# Side-chain replacements in a nanobody against a Meloidogyne CUB domain-containing protein

The target was a CUB domain-containing protein from Meloidogyne, possibly a single domain of it: MKHALEYLTITGTSSEQNELTGTIGNDDFTSREFSSCHWHLQAPQGKLIELEVVRLGSQTSCHEACFYGNVEFKLRADFTRTGIRMCCQSDIPPTGLKLLSETNLVVLSLYTRKGTQTFTLRHRYI

The starting binder was a nanobody, numbered here sequentially along its chain: EVQLVESGGGVVQPGGSLRLSCVASRITDSIYFMAWYRQTPGNQRDWLATILYRGSTYYADSVKGRFTVSRDNAKNTVYLQMNSLRPEDTALYYCRDMQHMYWGQGTLVTVSS

Structure prediction before any mutation:
Amino acid sequence: MKHALEYLTITGTSSEQNELTGTIGNDDFTSREFSSCHWHLQAPQGKLIELEVVRLGSQTSCHEACFYGNVEFKLRADFTRTGIRMCCQSDIPPTGLKLLSETNLVVLSLYTRKGTQTFTLRHRYI
Amino acid sequence: EVQLVESGGGVVQPGGSLRLSCVASRITDSIYFMAWYRQTPGNQRDWLATILYRGSTYYADSVKGRFTVSRDNAKNTVYLQMNSLRPEDTALYYCRDMQHMYWGQGTLVTVSS
């Protein structure tokens, strides 16, 4: 269905992390090719971005190999490399998973070719 | 296809230590994001620790201060040093390649007197 690109400036503090939710697809969605949405999260130069992933995936997106879609977190400076990919709530601890970028820029991507793919995370810079 | 092999499990007394290894083979690029999990019968796998390529680490509260994850990039290996082991640490321990979405077969740790 829709491909989107979002830009988000990270302004959070350590005690008041901002929350971001992303969703792509729906329960009836099916396609041979992936639909995608991307977020470019940017902190001030010289800062790093901390993400706390608290929810991700759905029953329709969850698969051992993420065949139906995933959330991809590109945390490294070289964005041509494959990021961290997850598609099931069980891919993270019940209390969430903290990730730290290498630079002031993170690219998040949602992909789906069947059903709904989603995430909820908190973010801040440090 | 990436293959992950865990080793180093065994039987230890409470308060003891073990060092687990996870060797990645058939890799076309460097291992960037590896995690350790454990599983008891009838339960989902529990996340324990994560290590990124440059050595940044993250730990579940239940193991923070007792377990240390590390890596040797030349050997494509990650380690889990487990200290101050308790009976509740008894489980099958897995490593996972979070970049390519592969799991190892697991290594058994038993903590008992």
């Amino acid at each position: 269905m829709k491909h989107a690109l979002e830009y988000l400036t990270i302004t959070g503090t350590s005690s008041e992390q901002n929350e971001l939710t992303g969703t792509i697809g729906n329960d009836d969605f099916t396609s041979r090719e992936f639909s995608s949405c991307h977020w470019h999260l940017q902190a001030p130069q010289g800062k790093l971005i901390e993400l706390e992933v608290v929810r991700l995936g759905s029953q329709t997106s969850c698969h051992e190999a993420c065949f139906y879609g995933n959330v991809e977190f590109k945390l490294r400076a070289d964005f041509t490399r494959t990021g961290i990919r997850m598609c099931c709530q069980s891919d993270i601890p019940p209390t969430g998973l903290k990730l730290l970028s290498e630079t002031n820029l993170v690219v998040l991507s949602l992909y789906t070719r069947k059903g709904t793919q989603t995430f909820t995370l908190r973010h801040r810079y440090i | 296809e990436v293959q992950l092999v865990e080793s180093g499990g065994g039987v230890v007394q409470p308060g003891g230590s073990l060092r687990l290894s996870c060797v990645a083979s058939r890799i076309t690029d460097s291992i960037y994001f590896m995690a350790w999990y454990r599983q008891t019968p009838g339960n989902q796998r529990d996340w324990l620790a994560t290590i990124l390529y440059r050595g940044s680490t993250y730990y579940a509260d239940s193991v923070k201060g007792r377990f240390t994850v590390s890596r040797d990039n030349a050997k494509n290996t990650v380690y889990l040093q487990m200290n101050s082991l308790r009976p509740e640490d008894t489980a099958l321990y897995y490593c996972r390649d979070m970049q390519h979405m592969y799991w190892g077969q697991g290594t058994l740790v038993t903590v008992s007197s």

All structures and outcomes were computed, and none was confirmed by experiment.

## CDR1, CDR2 and the target strands

The first design carried Y58K, replacing a CDR2 tyrosine that lay against target K98. Predicted affinity decreased relative to the starting binder, which remained the working design. The variant could not be placed reliably on the target, but the replacement plausibly removed a useful aromatic surface and brought two positive charges together.

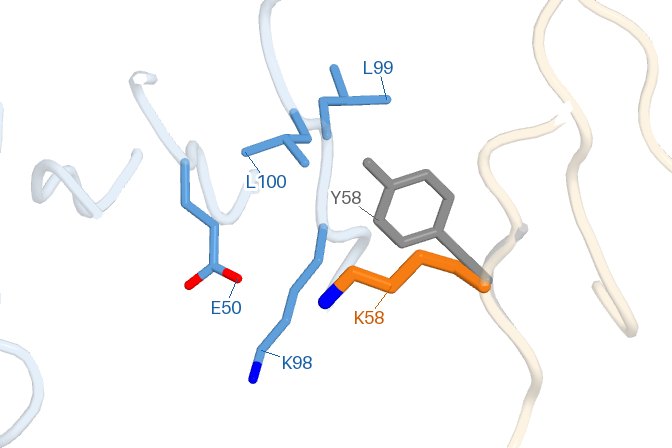
Y58K is laid onto the earlier pose, with the old side chain gray, the new one orange and target E50, K98, L99 and L100 blue. Dashes in these pictures mark polar contacts in a single prediction; some don't hold up in repeat predictions, and the text doesn't count them.

In CDR1, F33L replaced a ring that contacted target I84 and L99. Against the working design, it won on predicted binding and was carried forward. The leucine kept target I84 and reached L97 instead of L99. Nearby, binder S30 gained a backbone hydrogen bond to target R76, while binder Y32 met target L75 and hydrogen-bonded to the L100 backbone. The smaller hydrophobic side chain may have let the loop settle more closely.

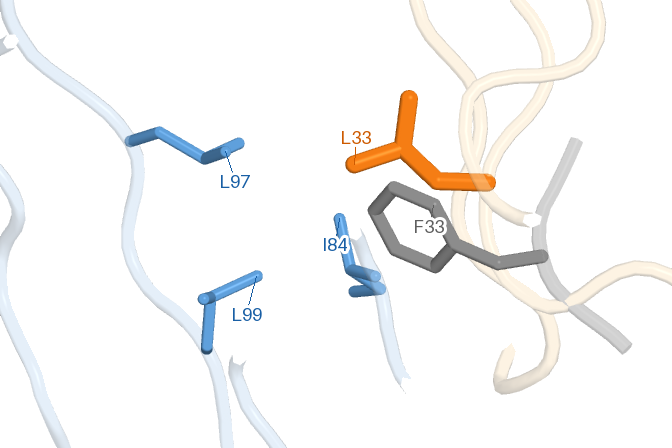
F33L is shown with target I84, L97 and L99.

S56D introduced a negative charge at a CDR2 position with no persistent target contact. The variant kept its predicted affinity and was not adopted. The aspartate also found no partner, which probably explained the tie, although binder D29 gained a salt bridge to target R76.

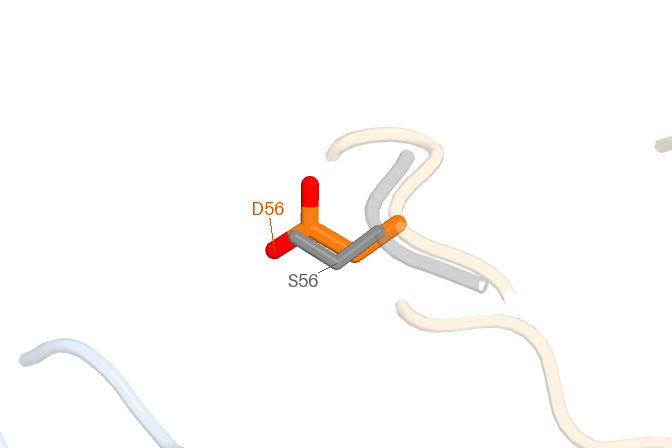
S56D is shown, with no target residue near enough to be drawn.

## The loops around target I84, R85 and M86

Y32F+M98F altered two loops. Binder Y32 had contacted target L75, R76 and I84 and hydrogen-bonded to the L100 backbone. In CDR3, M98 had rested against target M86 and D91, with a main-chain hydrogen bond to R85. With both replacements, the binder was predicted to be a tighter partner, and it became the working design.

Binder F32 retained only target R76 and I84, while F98 kept the methionine's contacts. Binder L33 gained target M86, and binder S30 lost its hydrogen bond. A rigid ring may have filled the space at position 98 better, although this design could not separate the two replacements.

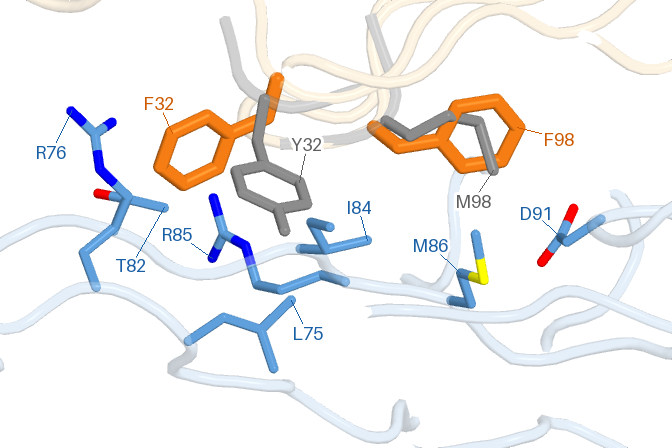
Y32F+M98F is shown with target L75, R76, T82, I84, R85, M86 and D91.

D29T+M101I replaced a CDR1 aspartate salt-bridged to target R81 and a CDR3 methionine lying against target A65, C66 and R85. The variant was expected to associate about as readily as the working design and was set aside. Threonine still touched target R81 without the charge pair, and isoleucine preserved the methionine's contacts, suggesting some latitude at both positions.

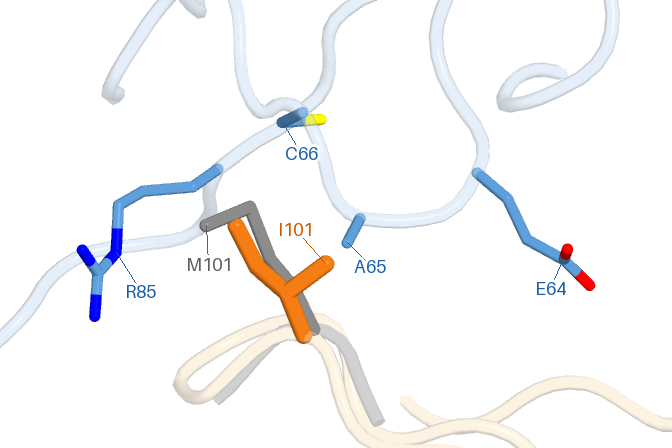
M101I is shown with target E64, A65, C66 and R85.

L33F+Y53P restored phenylalanine where leucine contacted target I84, M86 and L97, and replaced a CDR2 tyrosine that grazed target L100. Modelled affinity fell below that of the working design, so neither replacement was kept. Binder F33 met target I84, L97 and L99, and the proline had no lasting contact. Binder F32 lost target R76 and I84, while binder D29 and I31 engaged that arginine. The bulkier ring probably displaced CDR1, consistent with the earlier result at position 33, but proline could also have strained CDR2.

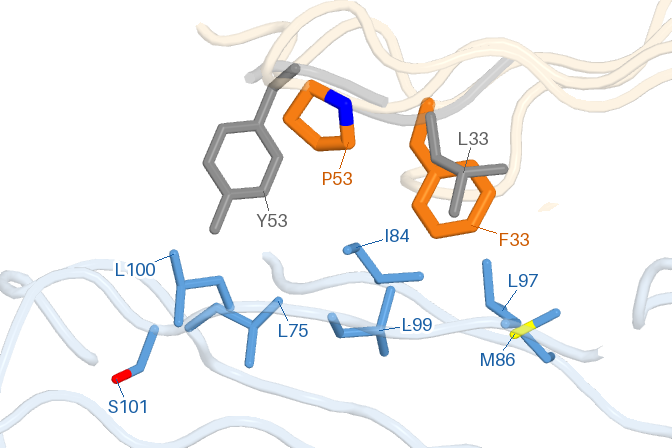
L33F+Y53P is shown with target L75, I84, M86, L97, L99, L100 and S101.

Y58A+F98L exchanged two aromatic residues for aliphatic ones. Binder Y58 had contacted target P93 and L97 and hydrogen-bonded to the K98 backbone, while binder F98 had engaged target R85, M86 and D91. Against the working design, the pair lost heavily on predicted binding and was discarded. No dependable arrangement of the complex emerged. Loss of buried surface was a likely cause, though it could not be assigned to either position.

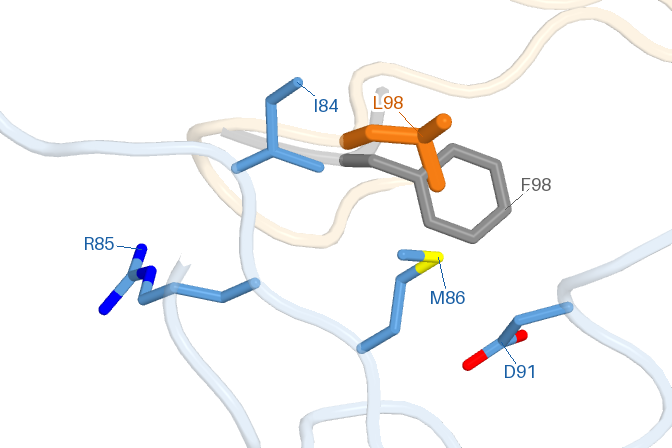
F98L is shown with target I84, R85, M86 and D91.

D29W put tryptophan in place of the CDR1 aspartate paired with target R81. The variant kept roughly the same computed affinity and was not retained. The indole lay against the arginine, and the hydrogen bond from binder framework residue Y37 moved from the target S90 backbone to D91. Together with the threonine result, this suggested that the salt bridge at position 29 was dispensable.

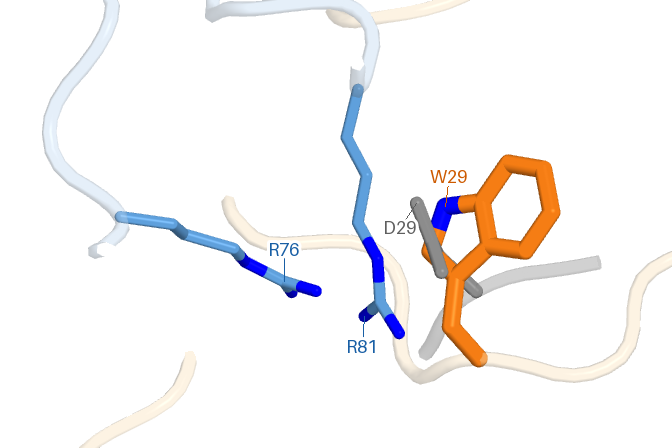
D29W is shown with target R76 and R81.

F32K+F98W replaced the phenylalanine touching target R76 and I84 and the one beside target R85, M86 and D91. With these replacements, the binder was predicted to be a much looser partner, and the working design stood. Its placement was too uncertain for contacts to be read. Lysine may have been repelled by target R76, tryptophan may have been too large, or both.

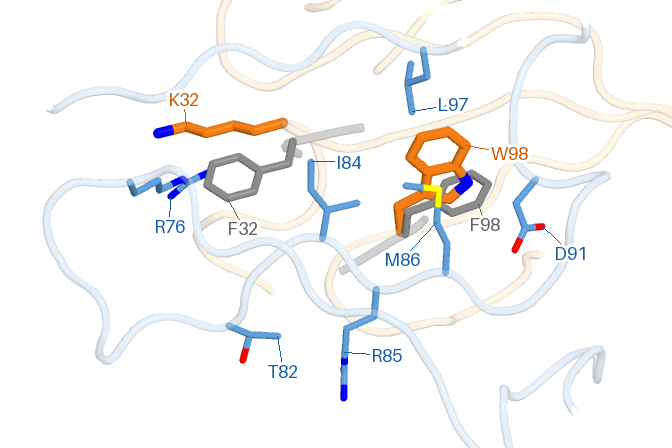
F32K+F98W is shown with target R76, T82, I84, R85, M86, D91 and L97.

## The surface around target R76 and E102

F32Y+Y53N returned a hydroxyl to the ring contacting target R76 and I84, and shortened the residue that brushed target L100. The variant was predicted to associate as readily as the working design, which was retained. Binder Y32 contacted target L75 and I84 and regained its bond to the L100 backbone, while the asparagine found no stable partner. Binder D29 and S30 engaged target R76, but binder Y37 and Q99 lost hydrogen bonds to the target backbone. These gains and losses may have cancelled.

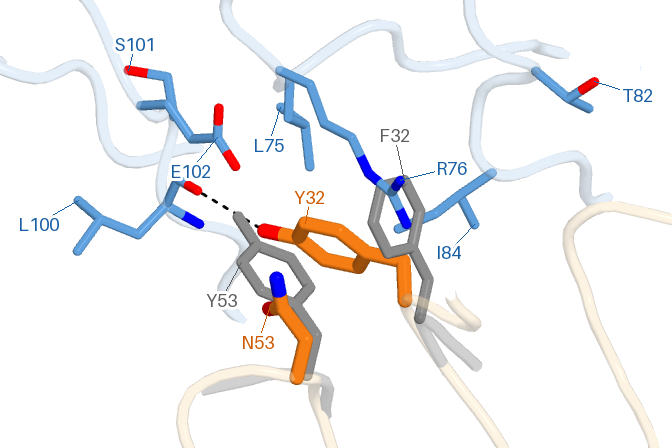
F32Y+Y53N is shown with target L75, R76, T82, I84, L100, S101 and E102.

Y53L+Q99D replaced the same tyrosine near target L100, together with a CDR3 glutamine hydrogen-bonded to the target T82 backbone. Predicted affinity increased, and this became the working design. Binder D99 formed a salt bridge with target R76, whereas L53 only skimmed target R76 and E102. Binder S30 recovered its backbone bond to that arginine, while binder L33 lost target M86 and binder Y37 lost target S90. The new charge pair was the most plausible explanation, although neither replacement was tested alone.

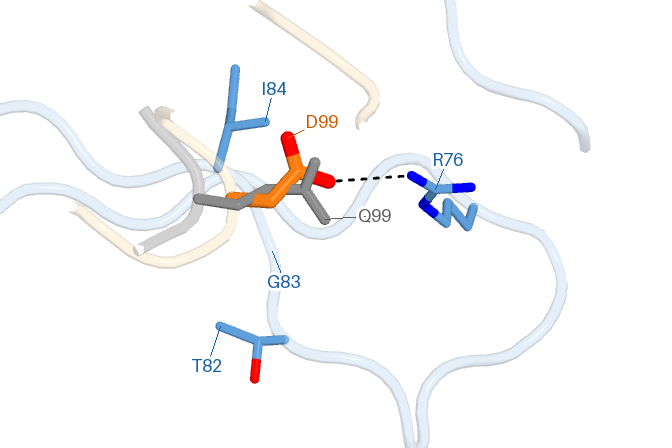
Q99D is shown with target R76, T82, G83 and I84.

R54K exchanged basic residues at a CDR2 position in marginal contact with target L48, L100 and E102. Against the working design, it tied on predicted binding and was not kept. The lysine made no sustained contact, and binder L33 regained target M86. The arginine had apparently contributed little.

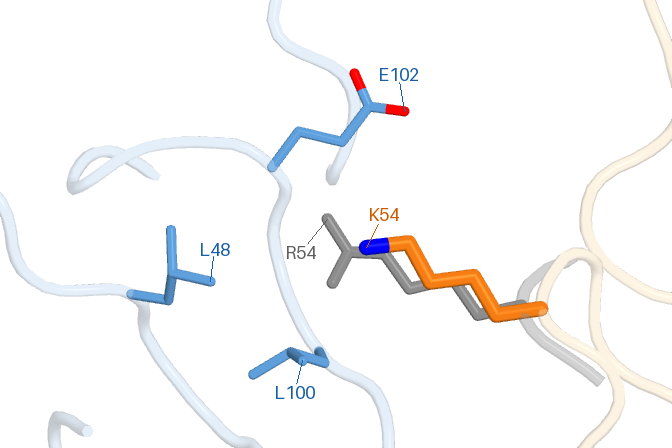
R54K is shown with target L48, L100 and E102.

T28N+L53E replaced a CDR1 threonine hydrogen-bonded to target R81 and the leucine near target R76 and E102. The variant kept its modelled affinity, leaving the working design in place. The asparagine lost contact, while the glutamate formed a salt bridge with target R76 but approached the like charge of E102. Binder S30 gained a backbone bond to target R81, binder L33 gained target M86 and L97, and binder L52 lost target L99. Attraction and repulsion at position 53 may have balanced amid these shifts.

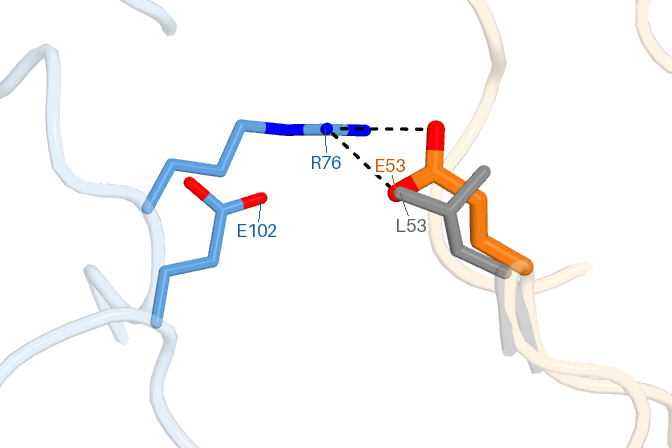
L53E is shown with target R76 and E102.

R54K+S56D combined replacements of the arginine bordering target L48, L100 and E102 and the serine that lacked a regular partner. With both built in, the binder was expected to hold the target about as tightly as before, and they were not adopted. Neither new residue engaged the target consistently, although binder L33 again reached target M86. This stretch of CDR2 seemed too peripheral for the added charge to matter.

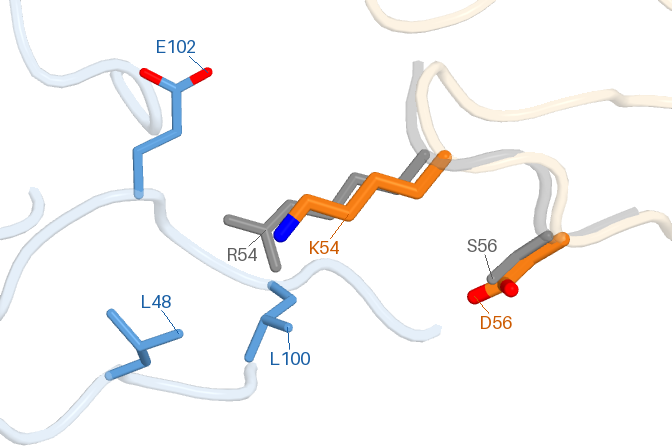
R54K+S56D is shown with target L48, L100 and E102.

## CDR3 against target M86 and D91

F98M restored the original methionine where phenylalanine lay against target M86 and D91 and shared a backbone hydrogen bond with R85. The variant was predicted to associate far less readily than the working design and was rejected. Methionine kept all of those partners, and only the contact between binder L52 and target L99 disappeared, so the contacts hardly explained the size of the loss. This single replacement did isolate the value of F98, whose flat ring probably fitted more closely than a flexible chain.

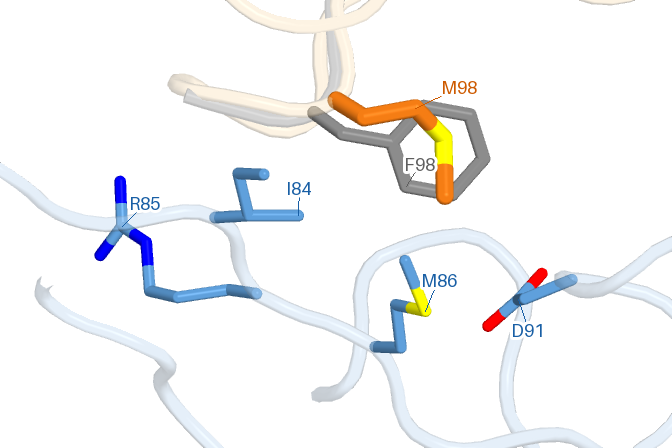
F98M is shown with target I84, R85, M86 and D91.

R54K+F98M paired that replacement beside target M86 and D91 with lysine in place of the arginine near target L48, L100 and E102. Computed affinity decreased relative to the working design, which was kept. The methionine again preserved the contacts of its position, the lysine remained disengaged, and binder H100 gained target T82. Since R54K alone had been neutral, the loss probably came from position 98. Why it was milder here remained uncertain.

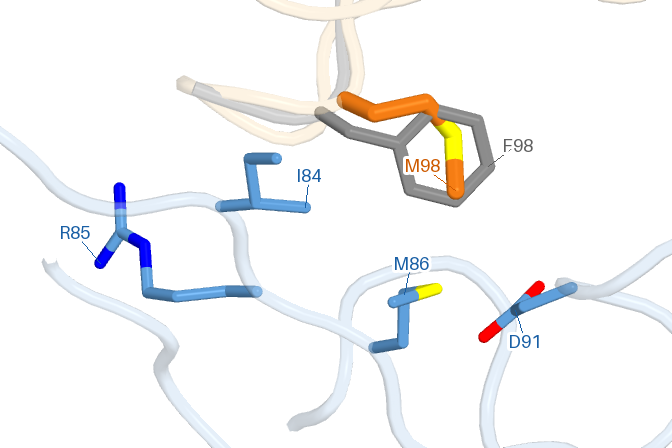
F98M, from R54K+F98M, is shown with target I84, R85, M86 and D91.

F32W+F98W enlarged the ring contacting target L75, R76 and I84 and the ring beside target M86 and D91. Against the working design, the pair lost by a wide margin on predicted binding and was not adopted. Both tryptophans kept the earlier contacts, binder W32 added target E102, and binder L33 gained target L97. The contacts therefore did not account for the loss. Crowding at position 98 would fit both designs with tryptophan there, but each had also altered position 32.

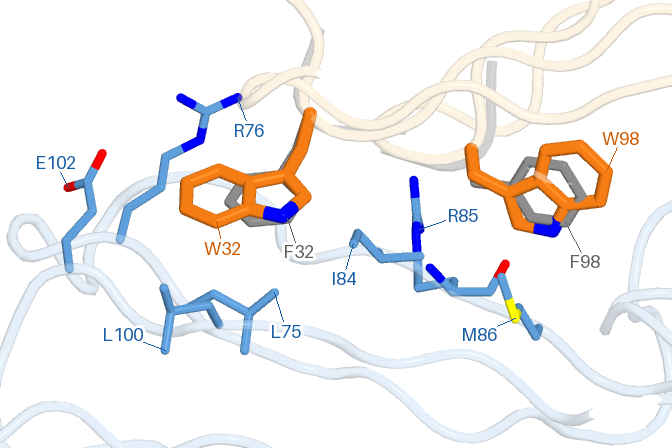
F32W+F98W is shown with target L75, R76, I84, R85, M86, L100 and E102.

## The interface as a whole

The best design carried Y32F+F33L+Y53L+M98F+Q99D and was predicted to bind far better than the starting nanobody, with a confidently modelled interface.

Its sequence was: EVQLVESGGGVVQPGGSLRLSCVASRITDSIFLMAWYRQTPGNQRDWLATILLRGSTYYADSVKGRFTVSRDNAKNTVYLQMNSLRPEDTALYYCRDFDHMYWGQGTLVTVSS

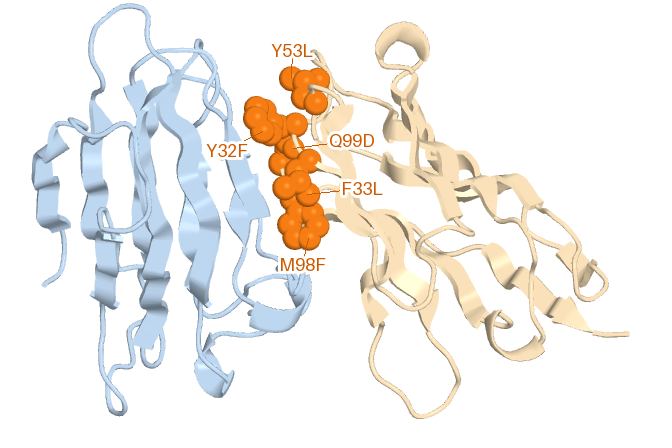
The whole final complex is shown with the target pale blue, the binder pale orange and the side chains that differ from the start as orange spheres.

The predictions favored a hydrophobic centre with side chains of closely matched size. The clearest preference was for phenylalanine at binder position 98, lying against target M86 and D91 with its backbone bonded to R85. Methionine was poorer there, as were the paired designs containing leucine or tryptophan. Beside target I84, leucine was preferred to phenylalanine at binder position 33, while position 32 appeared to accept phenylalanine or tyrosine. Binder Y58, against target P93, L97 and K98, was best retained.

Around this centre, the favored design paired binder D99 with target R76, although the aspartate's benefit was seen only together with L53. Salt bridges from binder R96 to target D91 and binder R45 to target E64, and the contact of binder W47 with target P93 and P94, were present but never tested. Binder positions 28, 29, 53, 54, 56 and 101 tolerated at least some replacements, and extra contacts did not reliably improve predicted binding. The predictions argued against lysine at position 58 and any tested departure from F98. Less certainly, because they appeared only in pairs, they also disfavored lysine or tryptophan at position 32, proline at 53 and alanine at 58.